# Shaping a nanobody interface against a DUF4031 protein

The target was a DUF4031 domain-containing protein, and the sequence used may represent just one domain of it.

Target sequence: MIYVDTVRHYPSCKLLYKYWCHLATDGDLEELHTFAAQLGLKRSWFQPSHSGRFPHYDLVPSKRELALQLGAVAVDPVELMRVCYPDTWKVVTAGSERSAARE

The binder was a nanobody (VHH) of 123 residues, starting from: QVQLQESGGGLVQAGGSLRLSCTASGRTSSIIMMGWFRQAPGKDREFVAAIMRNGYIIDNAGSVKGRFTISRDNAKNTVYLQMNSLKPEDTAVYYCAARARRSPTSREYVDYWGQGTQVTVSS

The predicted pose of the binder on its target:
């Protein structure tokens, strides 16, 4: 699935635009890149995985609205971390009894 | 639904290397993440490393920092764990795991487990 999160204000961002959200997937990256191309994003704007960050594109609010029209799923920060951030798997499985019961 | 088959375990001397493999079969298109856990005798199962379908990788930096590398071959539905600079404390049963969607549009997940492969590191 393709996800968008909540628009946040980045007042210290050195770019002209100060309001951003993330476009991400829990599926194949080629699906993300194809979807991003429909938004008019360049492949070179892709942010690969790095310290604490899942692979994503950054979206301004107008691109977020277009992404929703094209079928992206809006998620809050908790749900985004659950679907795109494998540290939740680490926590759940380390929790033993609770992880088994949720299956 | 999903079946996991590990291979590549065995006996190795300290400082040596092993590569574990895990091949998924069945409903592999539903898998969003694959990884490795290990369980030493008398201890709880411990997370080792995982790779998401989107390519995001995490590992247990405390116990395996810089020594273990996870990778994936999408064409073969296979994940690998390259284990270098092995120590006796790495001795454990290593389990492959996969997290899959319960259904094509669900954000609920089911975890599948392999039977495990023994890794023994001698002094």
């Amino acid at each position: 699935m393709i996800y968008v999160d909540t628009v946040r204000h980045y007042p210290s961002c050195k770019l002209l635009y100060k309001y951003w959200c993330h476009l991400a997937t829990d599926g194949d990256l080629e699906e993300l890149h194809t979807f991003a191309a429909q938004l008019g994003l360049k492949r070179s704007w892709f942010q690969p995985s790095h310290s604490g960050r899942f692979p994503h594109y950054d979206l301004v609010p107008s691109k977020r609205e277009l992404a929703l029209q094209l079928g992206a799923v809006a998620v809050d920060p908790v749900e985004l971390m659950r679907v795109c951030y494998p540290d939740t798997w680490k926590v759940v499985t380390a929790g033993s009894e609770r992880s088994a019961a949720r299956e | 639904q999903v079946q996991l088959q590990e291979s590549g375990g065995g006996l190795v001397q300290a400082g040596g290397s092993l590569r574990l493999s895990c091949t998924a079969s069945g409903r592999t298109s539903s898998i969003i993440m694959m990884g490795w856990f290990r369980q030493a005798p008398g201890k709880d199962r411990e997370f080792v490393a995982a790779i998401m379908r989107n390519g995001y990788i995490i590992d247990n930096a405390g116990s395996v920092k810089g020594r273990f590398t996870i990778s994936r071959d999408n064409a073969k539905n296979t994940v690998y764990l390259q284990m270098n600079s092995l120590k006796p404390e790495d001795t454990a049963v290593y389990y492959c795991a996969a997290r899959a969607r319960r259904s094509p549009t669900s954000r609920e997940y089911v975890d599948y487990w392999g039977q495990g492969t023994q890794v023994t590191v001698s002094s």

The site on the target consisted largely of loops. It included the N-terminus, the acidic stretch T25–L29, a patch around S49 and P55, and a helix bearing E79 and R82 that led into a loop containing Y85, P86 and W89.

All structures and changes in binding described here were predicted by computation, and none was measured. Numbering runs sequentially along each chain and follows no antibody scheme. Residues belong to the binder unless identified as the target's. Each variant was built on, and compared with, the best design so far, called the reference.

## 1. R107P

With R107P, affinity for the target was predicted to decrease, and the starting design remained the reference. In CDR3, R107 had rested against target Y3, E79 and V83, with a salt bridge to target E79 and a backbone hydrogen bond to the like-charged target R82. The variant could not be placed reliably on the target. Proline lacks both the charge and the reach of arginine, which plausibly mattered in this sequence context.

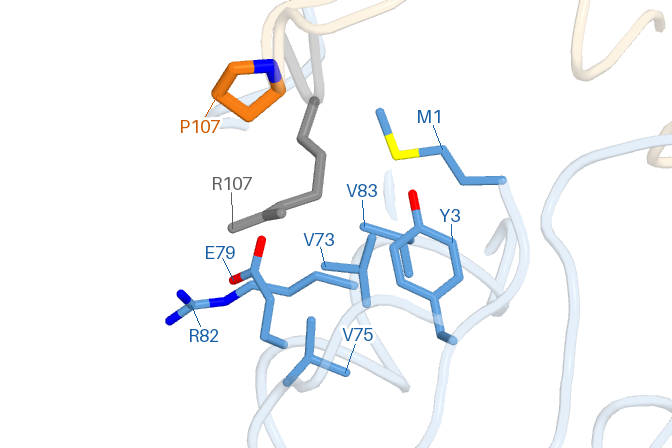
R107P near target Y3, E79, R82 and V83, with the old side chain in gray, the new one in orange and target residues in blue. Here and below, any dashes link polar atoms that lie close in one sampled model; the text counts only contacts that most of the models share.

## 2. I58L

As for I58L, modelled binding was essentially unaffected, and the swap was not kept. Isoleucine and leucine at this CDR2 position both lay against target K90, as suits isomers of similar bulk. Elsewhere, R101 lost its hydrogen bond to target Y3 at no evident cost.

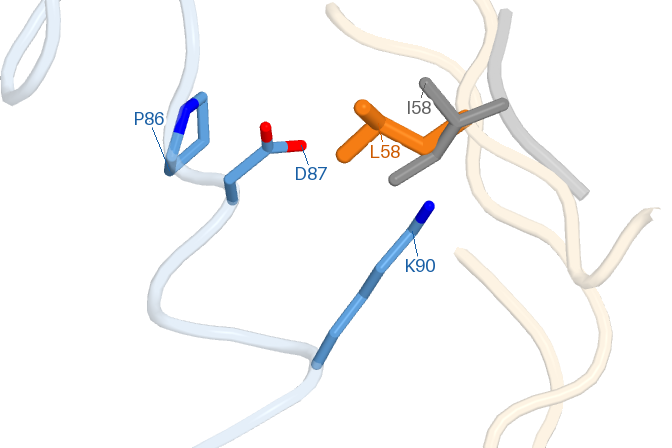
I58L beside target P86, D87 and K90.

## 3. I58V

The I58V variant was compared with the reference, and its predicted binding was judged better. Where isoleucine had touched target K90, valine met target P86. A shorter branched side chain may have fitted more comfortably beside the nonpolar proline ring. This variant became the reference.

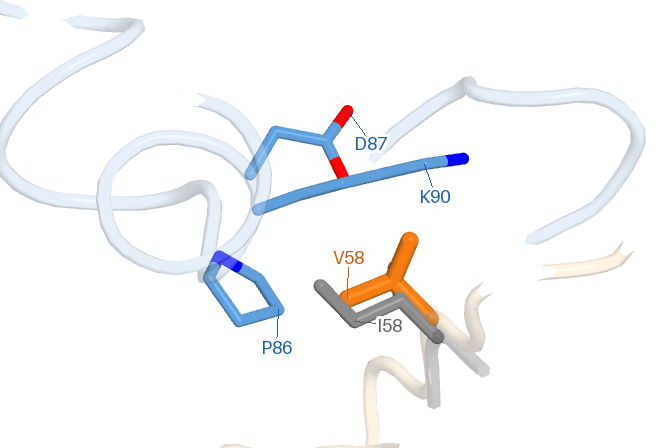
I58V with target P86, D87 and K90.

## 4. N54H

The computed consequence of N54H for complex formation was a large loss, so asparagine stayed. N54, in CDR2, had hydrogen-bonded to the backbone of target T25, paired its own backbone with that of target G27, and nestled against target L29 and P55. No dependable complex emerged with histidine. Its ring can form hydrogen bonds, but perhaps not with the geometry this spot required.

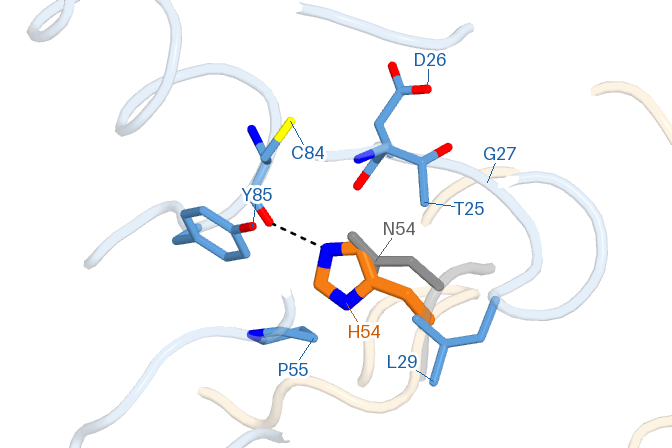
N54H among target T25, G27, L29 and P55.

## 5. M33D+N54S+T105G+R107P

With M33D+N54S+T105G+R107P, affinity was expected to fall sharply, and the set was discarded. In the reference, M33 of CDR1 had covered target P86 and W89, N54 had bonded to the target backbone, and R107 had paired with target E79. T105 of CDR3 had only grazed target M1. The variant had no trustworthy binding mode. Placing aspartate beside nonpolar rings while removing polar partners could have hurt, but no single swap could be blamed.

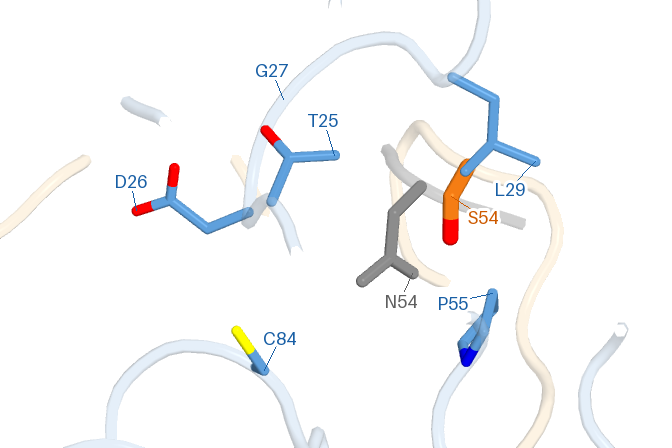
N54S near target T25, G27, L29 and P55, with the variant laid onto the earlier design's pose.

## 6. N54I

In the case of N54I, predicted binding suffered greatly, and the reference stood. The variant's placement was uncertain. Isoleucine has no polar side-chain atoms, so it presumably could not replace the hydrogen bond from asparagine to the backbone of target T25.

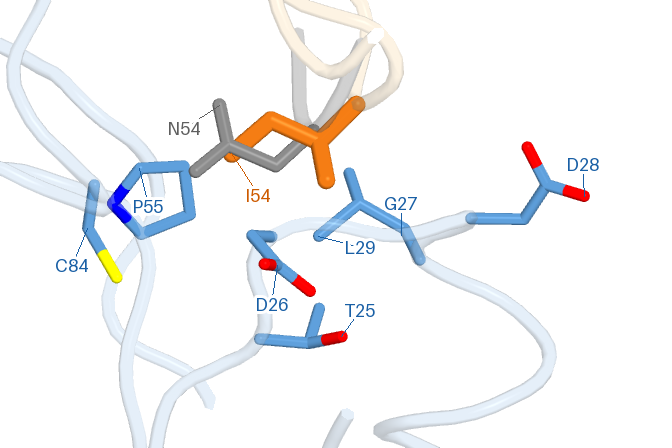
N54I beside target T25, G27, L29 and P55.

## 7. M33L

Set against the reference, M33L was judged about equivalent in predicted binding and was not adopted. Leucine preserved the contacts of methionine with target P86 and W89. One medium-sized nonpolar side chain apparently served as well as the other against these rings.

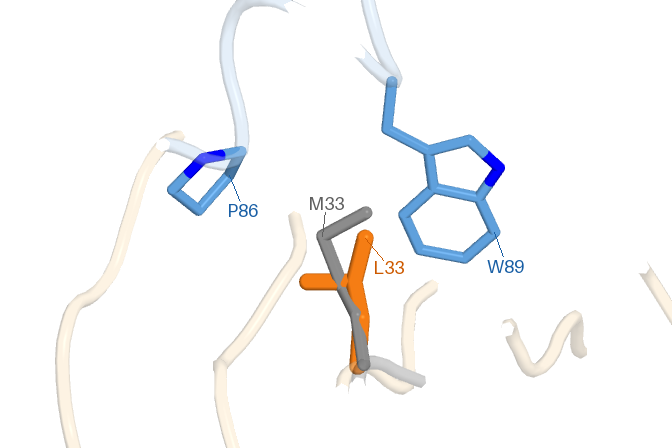
M33L next to target P86 and W89.

## 8. N54L

For complex formation, N54L meant a large predicted loss, and it was dropped. Leucine is close to asparagine in shape but lacks its amide, and it yielded no reliable structure of the complex. This suggested that bonding to the backbone of target T25 mattered more than offering nonpolar surface to target L29 and P55.

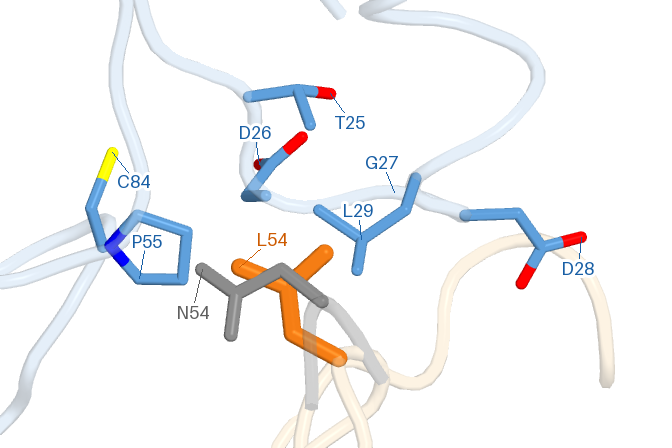
N54L among target T25, G27, L29 and P55.

## 9. N54R+G55A+A97S+R101K

Given N54R+G55A+A97S+R101K, affinity was predicted to drop steeply, and none of the swaps was kept. Besides replacing N54, the set enlarged its neighbour G55, which had brushed target S49. In CDR3 it altered A97, which had lain against target W89, and R101, the salt-bridge partner of target D26. Arginine may have been too bulky at position 54, but the complex was unresolved and the effects could not be separated.

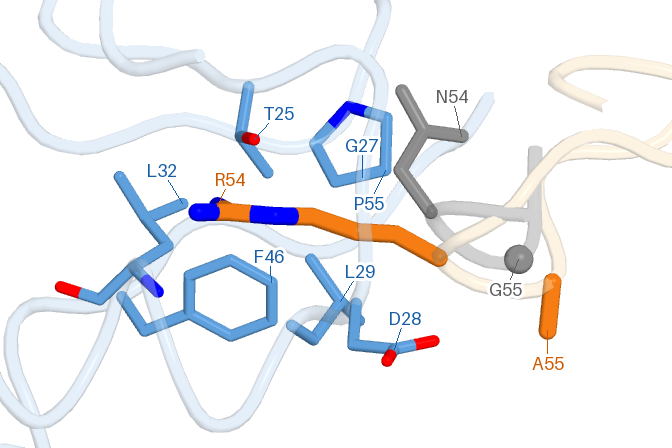
N54R+G55A near target T25, G27, D28, L29 and P55, with the variant laid onto the earlier design's pose.

## 10. N54S

As for N54S, modelled binding suffered, and N54 was retained. The loss was milder than with histidine, isoleucine or leucine, although this variant also lacked a credible placement. Small, polar serine was perhaps easier to accommodate, yet too short to reproduce the bond to the backbone of target T25.

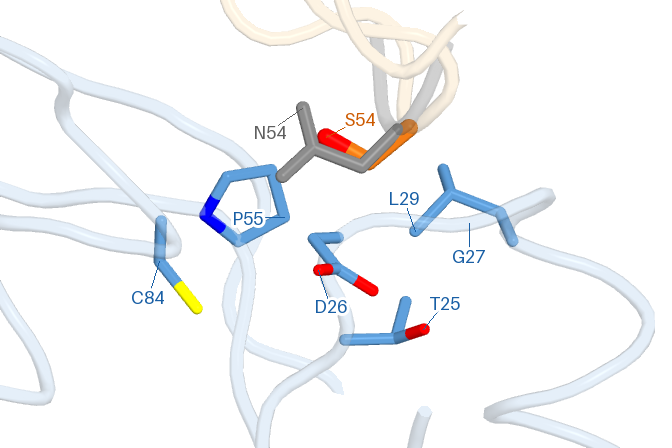
N54S beside target T25, G27, L29 and P55.

## 11. G35K

The G35K variant was weighed against the reference, and its predicted binding was judged worse. G35, in CDR1, had made only glancing contact with target W89, and the contacts of lysine could not be established. A long, charged side chain might have crowded that tryptophan or disturbed the nanobody's own packing. Glycine stayed.

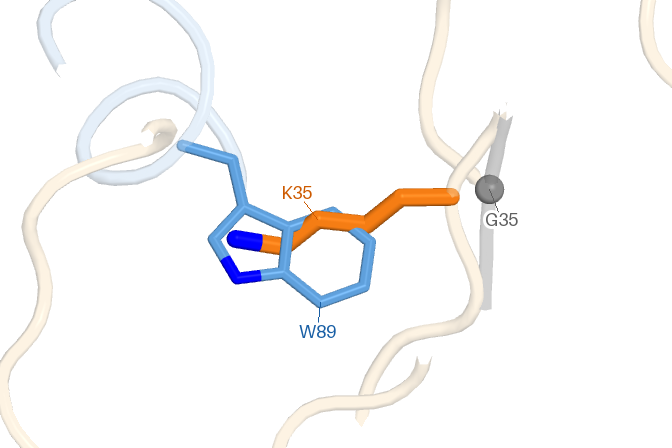
G35K near target W89, with the variant laid onto the earlier design's pose.

## 12. Y56E

The computed effect of Y56E on complex formation was a loss, leaving the reference unchanged. Y56, in CDR2, had spread across target S49, R53, F54, P55, Y85 and P86. Glutamate gave no well-defined complex. Despite the nearby positive charge of target R53, this patch was rich in aromatic and proline rings, probably a poor setting for a carboxylate.

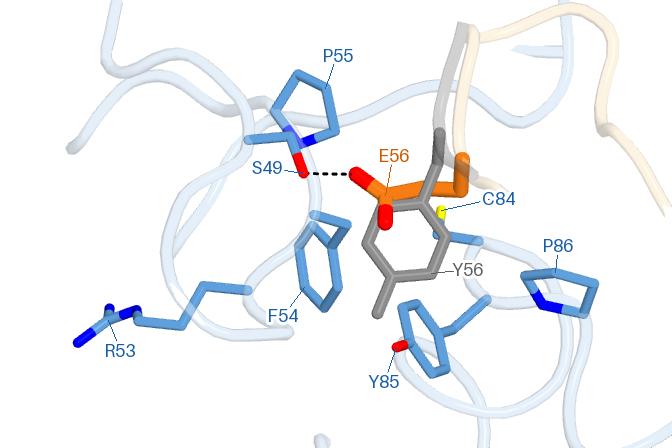
Y56E among target S49, R53, F54, P55, Y85 and P86.

## 13. R53K

With R53K, affinity was expected to stay about level, and the swap was not carried forward. In CDR2, lysine kept the contact of arginine with target G27 but lost the packing and salt bridge with target D28. R107 also came away from target V83. The bridge therefore seemed to contribute little in this reference.

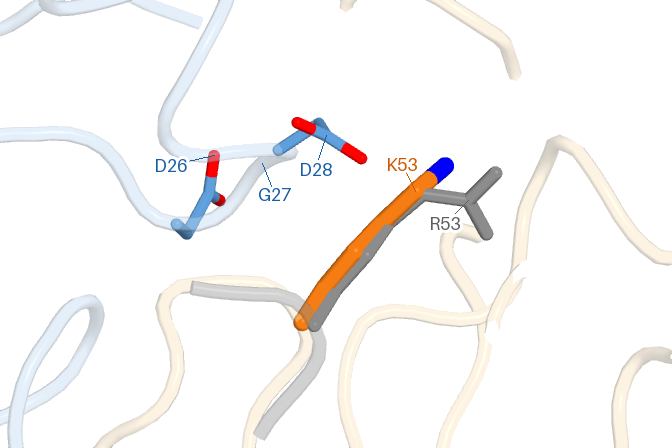
The binder's R53K beside target D26, G27 and D28.

## 14. S30N+M33Q+R107P+E108Q

In the case of S30N+M33Q+R107P+E108Q, predicted binding improved greatly, and the variant became the reference. Position 30 in CDR1 had no lasting target contact before or after. Q33 gave up the contact of methionine with target P86, but stayed against target W89 and added a hydrogen bond to it. In CDR3, P107 lost the arginine's contacts, including the bridge to target E79, while removing a positive charge near target R82. Q108 settled against that same target arginine, which E108 had scarcely reached.

The nanobody also shifted. I32 and R101 gained packing against target D26, and framework N74 hydrogen-bonded to target D28. Meanwhile R53, N54 and Y56 lost packing against target D28, P55 and S49, respectively. No swap could be credited individually. Since R107P alone had been unfavorable in the starting design, its cost was apparently offset or altered in this setting.

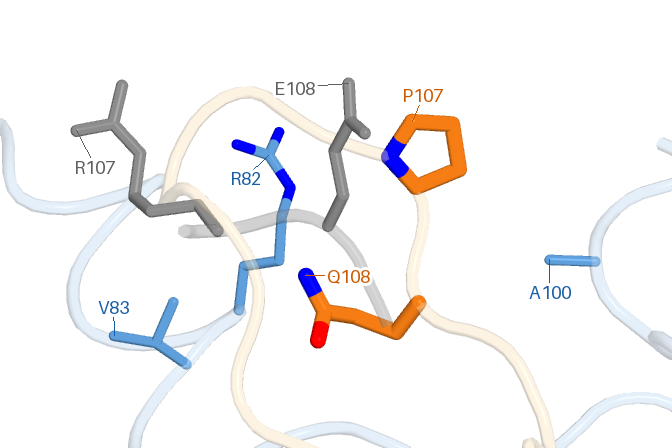
R107P+E108Q near target R82 and V83, with the old binder laid onto the new pose.

## 15. I32N+Y56L+R101K+Y109M

Compared with the reference, I32N+Y56L+R101K+Y109M was judged far worse in predicted binding and was set aside. In CDR1, I32 had leaned on target D26, whereas N32 only skimmed target P86. K101 lost the arginine's hold on target M1 and D26. L56 kept target Y85 but not target F54, and position 109 in CDR3 traded contact with target R98 for a backbone hydrogen bond to target W89.

The binder moved, gaining some contacts but pulling M52 away from target D26 and C84. Disengagement from target D26 was a plausible cause of the loss, though this variant isolated none of its swaps.

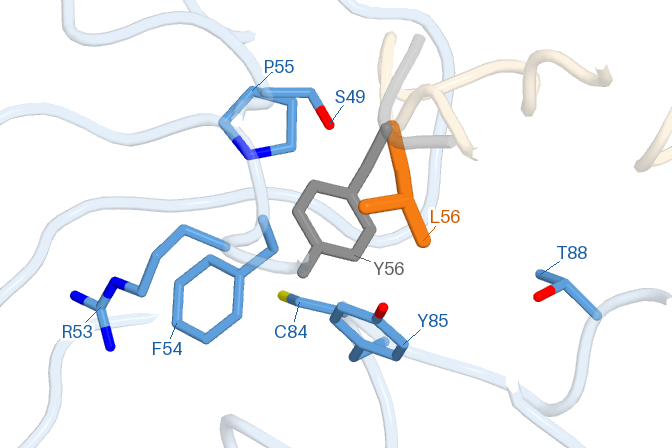
Y56L with target S49, F54, P55, Y85 and T88.

## 16. R101K

On its own, R101K brought a large computed loss in complex formation, so arginine stayed. R101 had touched target M1 and formed a salt bridge with target D26, and with lysine no convincing complex was found. Because the charge was conserved, the reach or the broad hydrogen-bonding face of arginine probably mattered. This swap could have explained much of the preceding result.

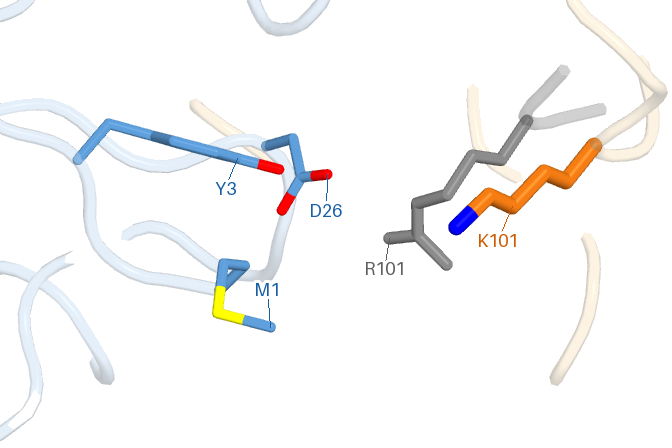
R101K near target M1, Y3 and D26.

## 17. S106V

With S106V, affinity was predicted to remain much the same, and serine was kept. Both side chains at this CDR3 position made only marginal contact with target R82, so the change in polarity probably had little to act on.

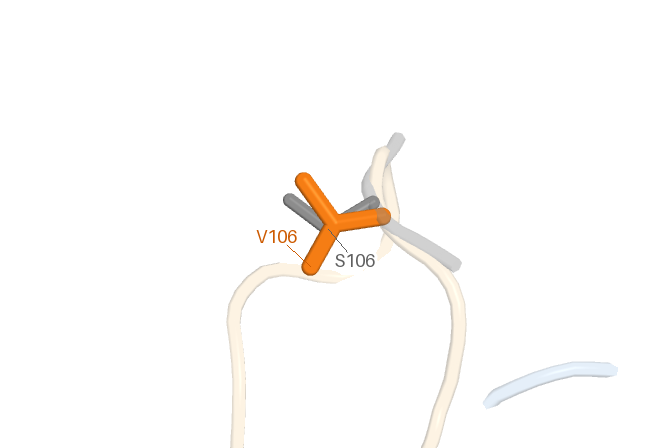
S106V, with no target residue close enough to be drawn.

## 18. Y56L

As for Y56L alone, modelled binding improved, and this variant became the reference. Tyrosine had contacted target F54 and Y85, while leucine also reached target P55 and P86. Q33 gained contact with target P86 and D87, including a hydrogen bond to the latter's backbone. R101 lost packing against target D26 but kept the salt bridge.

A compact nonpolar side chain seemed to suit this ring-rich patch, consistent with the poor showing of glutamate. Leucine's value had been invisible among the other swaps of variant 15.

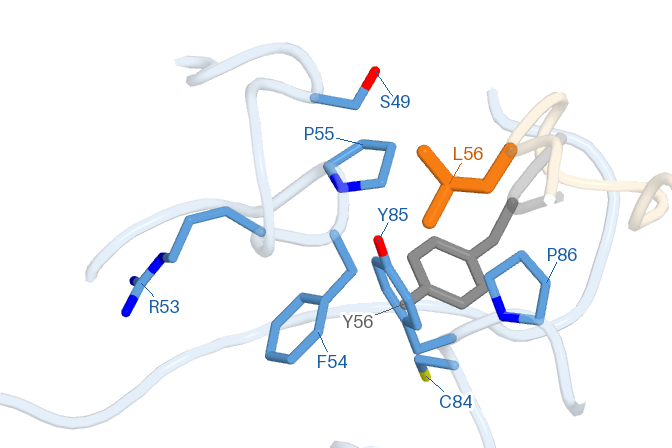
Y56L among target F54, P55, Y85 and P86.

## 19. M52Q

The M52Q variant was compared with the reference, and its predicted binding was judged far worse, so methionine stayed. M52, in CDR2, had fitted against target D26, C84, Y85 and P86. Glutamine retained packing with target C84 and P86 and hydrogen-bonded to the backbones of target D26 and V83. However, Q33 and R99 lost their bonds to the backbones of target D87 and Y85, respectively. The new hydrogen bonds apparently did not repay these losses and the cost of burying an amide.

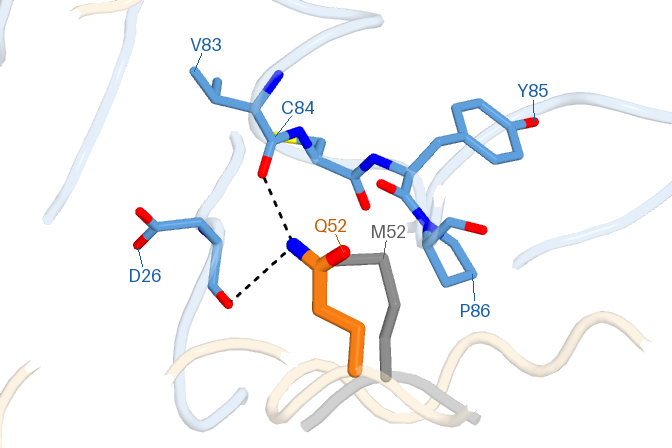
M52Q among target D26, V83, C84, Y85 and P86.

## What the target wants from a binder

The best design overall was variant 18, whose predicted binding was far better than that of the start, with a confidently modelled interface. It carried S30N+M33Q+Y56L+I58V+R107P+E108Q.

Final sequence: QVQLQESGGGLVQAGGSLRLSCTASGRTSNIIQMGWFRQAPGKDREFVAAIMRNGLIVDNAGSVKGRFTISRDNAKNTVYLQMNSLKPEDTAVYYCAARARRSPTSPQYVDYWGQGTQVTVSS

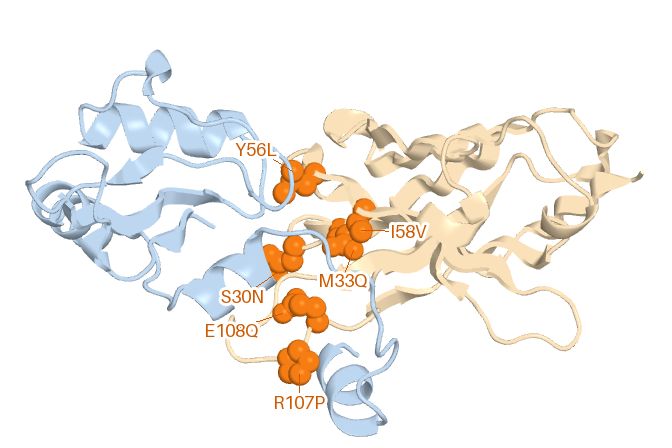
The whole final complex, with the target in pale blue, the binder in pale orange and side chains that differ from the start as orange spheres.

The predictions favored keeping three anchors: asparagine at 54, bonded in the final model to the backbones of target T25 and C84; arginine at 101, paired with target D26; and methionine at 52, packed between target D26 and the target's C84–P86 stretch. Beside them, they favored compact nonpolar side chains, with leucine at 56 against target F54, P55, Y85 and P86, and valine at 58 against target P86 and T88.

Target W89 was surrounded by Q33, framework F37 and F47, and CDR3 residues A97, R99 and V110, although most of these were never varied. Glutamines at 33 and 108 were favored as part of a set with N30 and P107, so the predictions supported keeping that set together. Lysine at 53 and valine at 106 were tolerated without benefit.

The predictions disfavored every tested replacement of N54, lysine at 35 or 101, glutamate at 56, glutamine at 52, and proline at 107 introduced alone. At the anchors, they favored a particular fit over merely conserving charge or adding hydrogen bonds.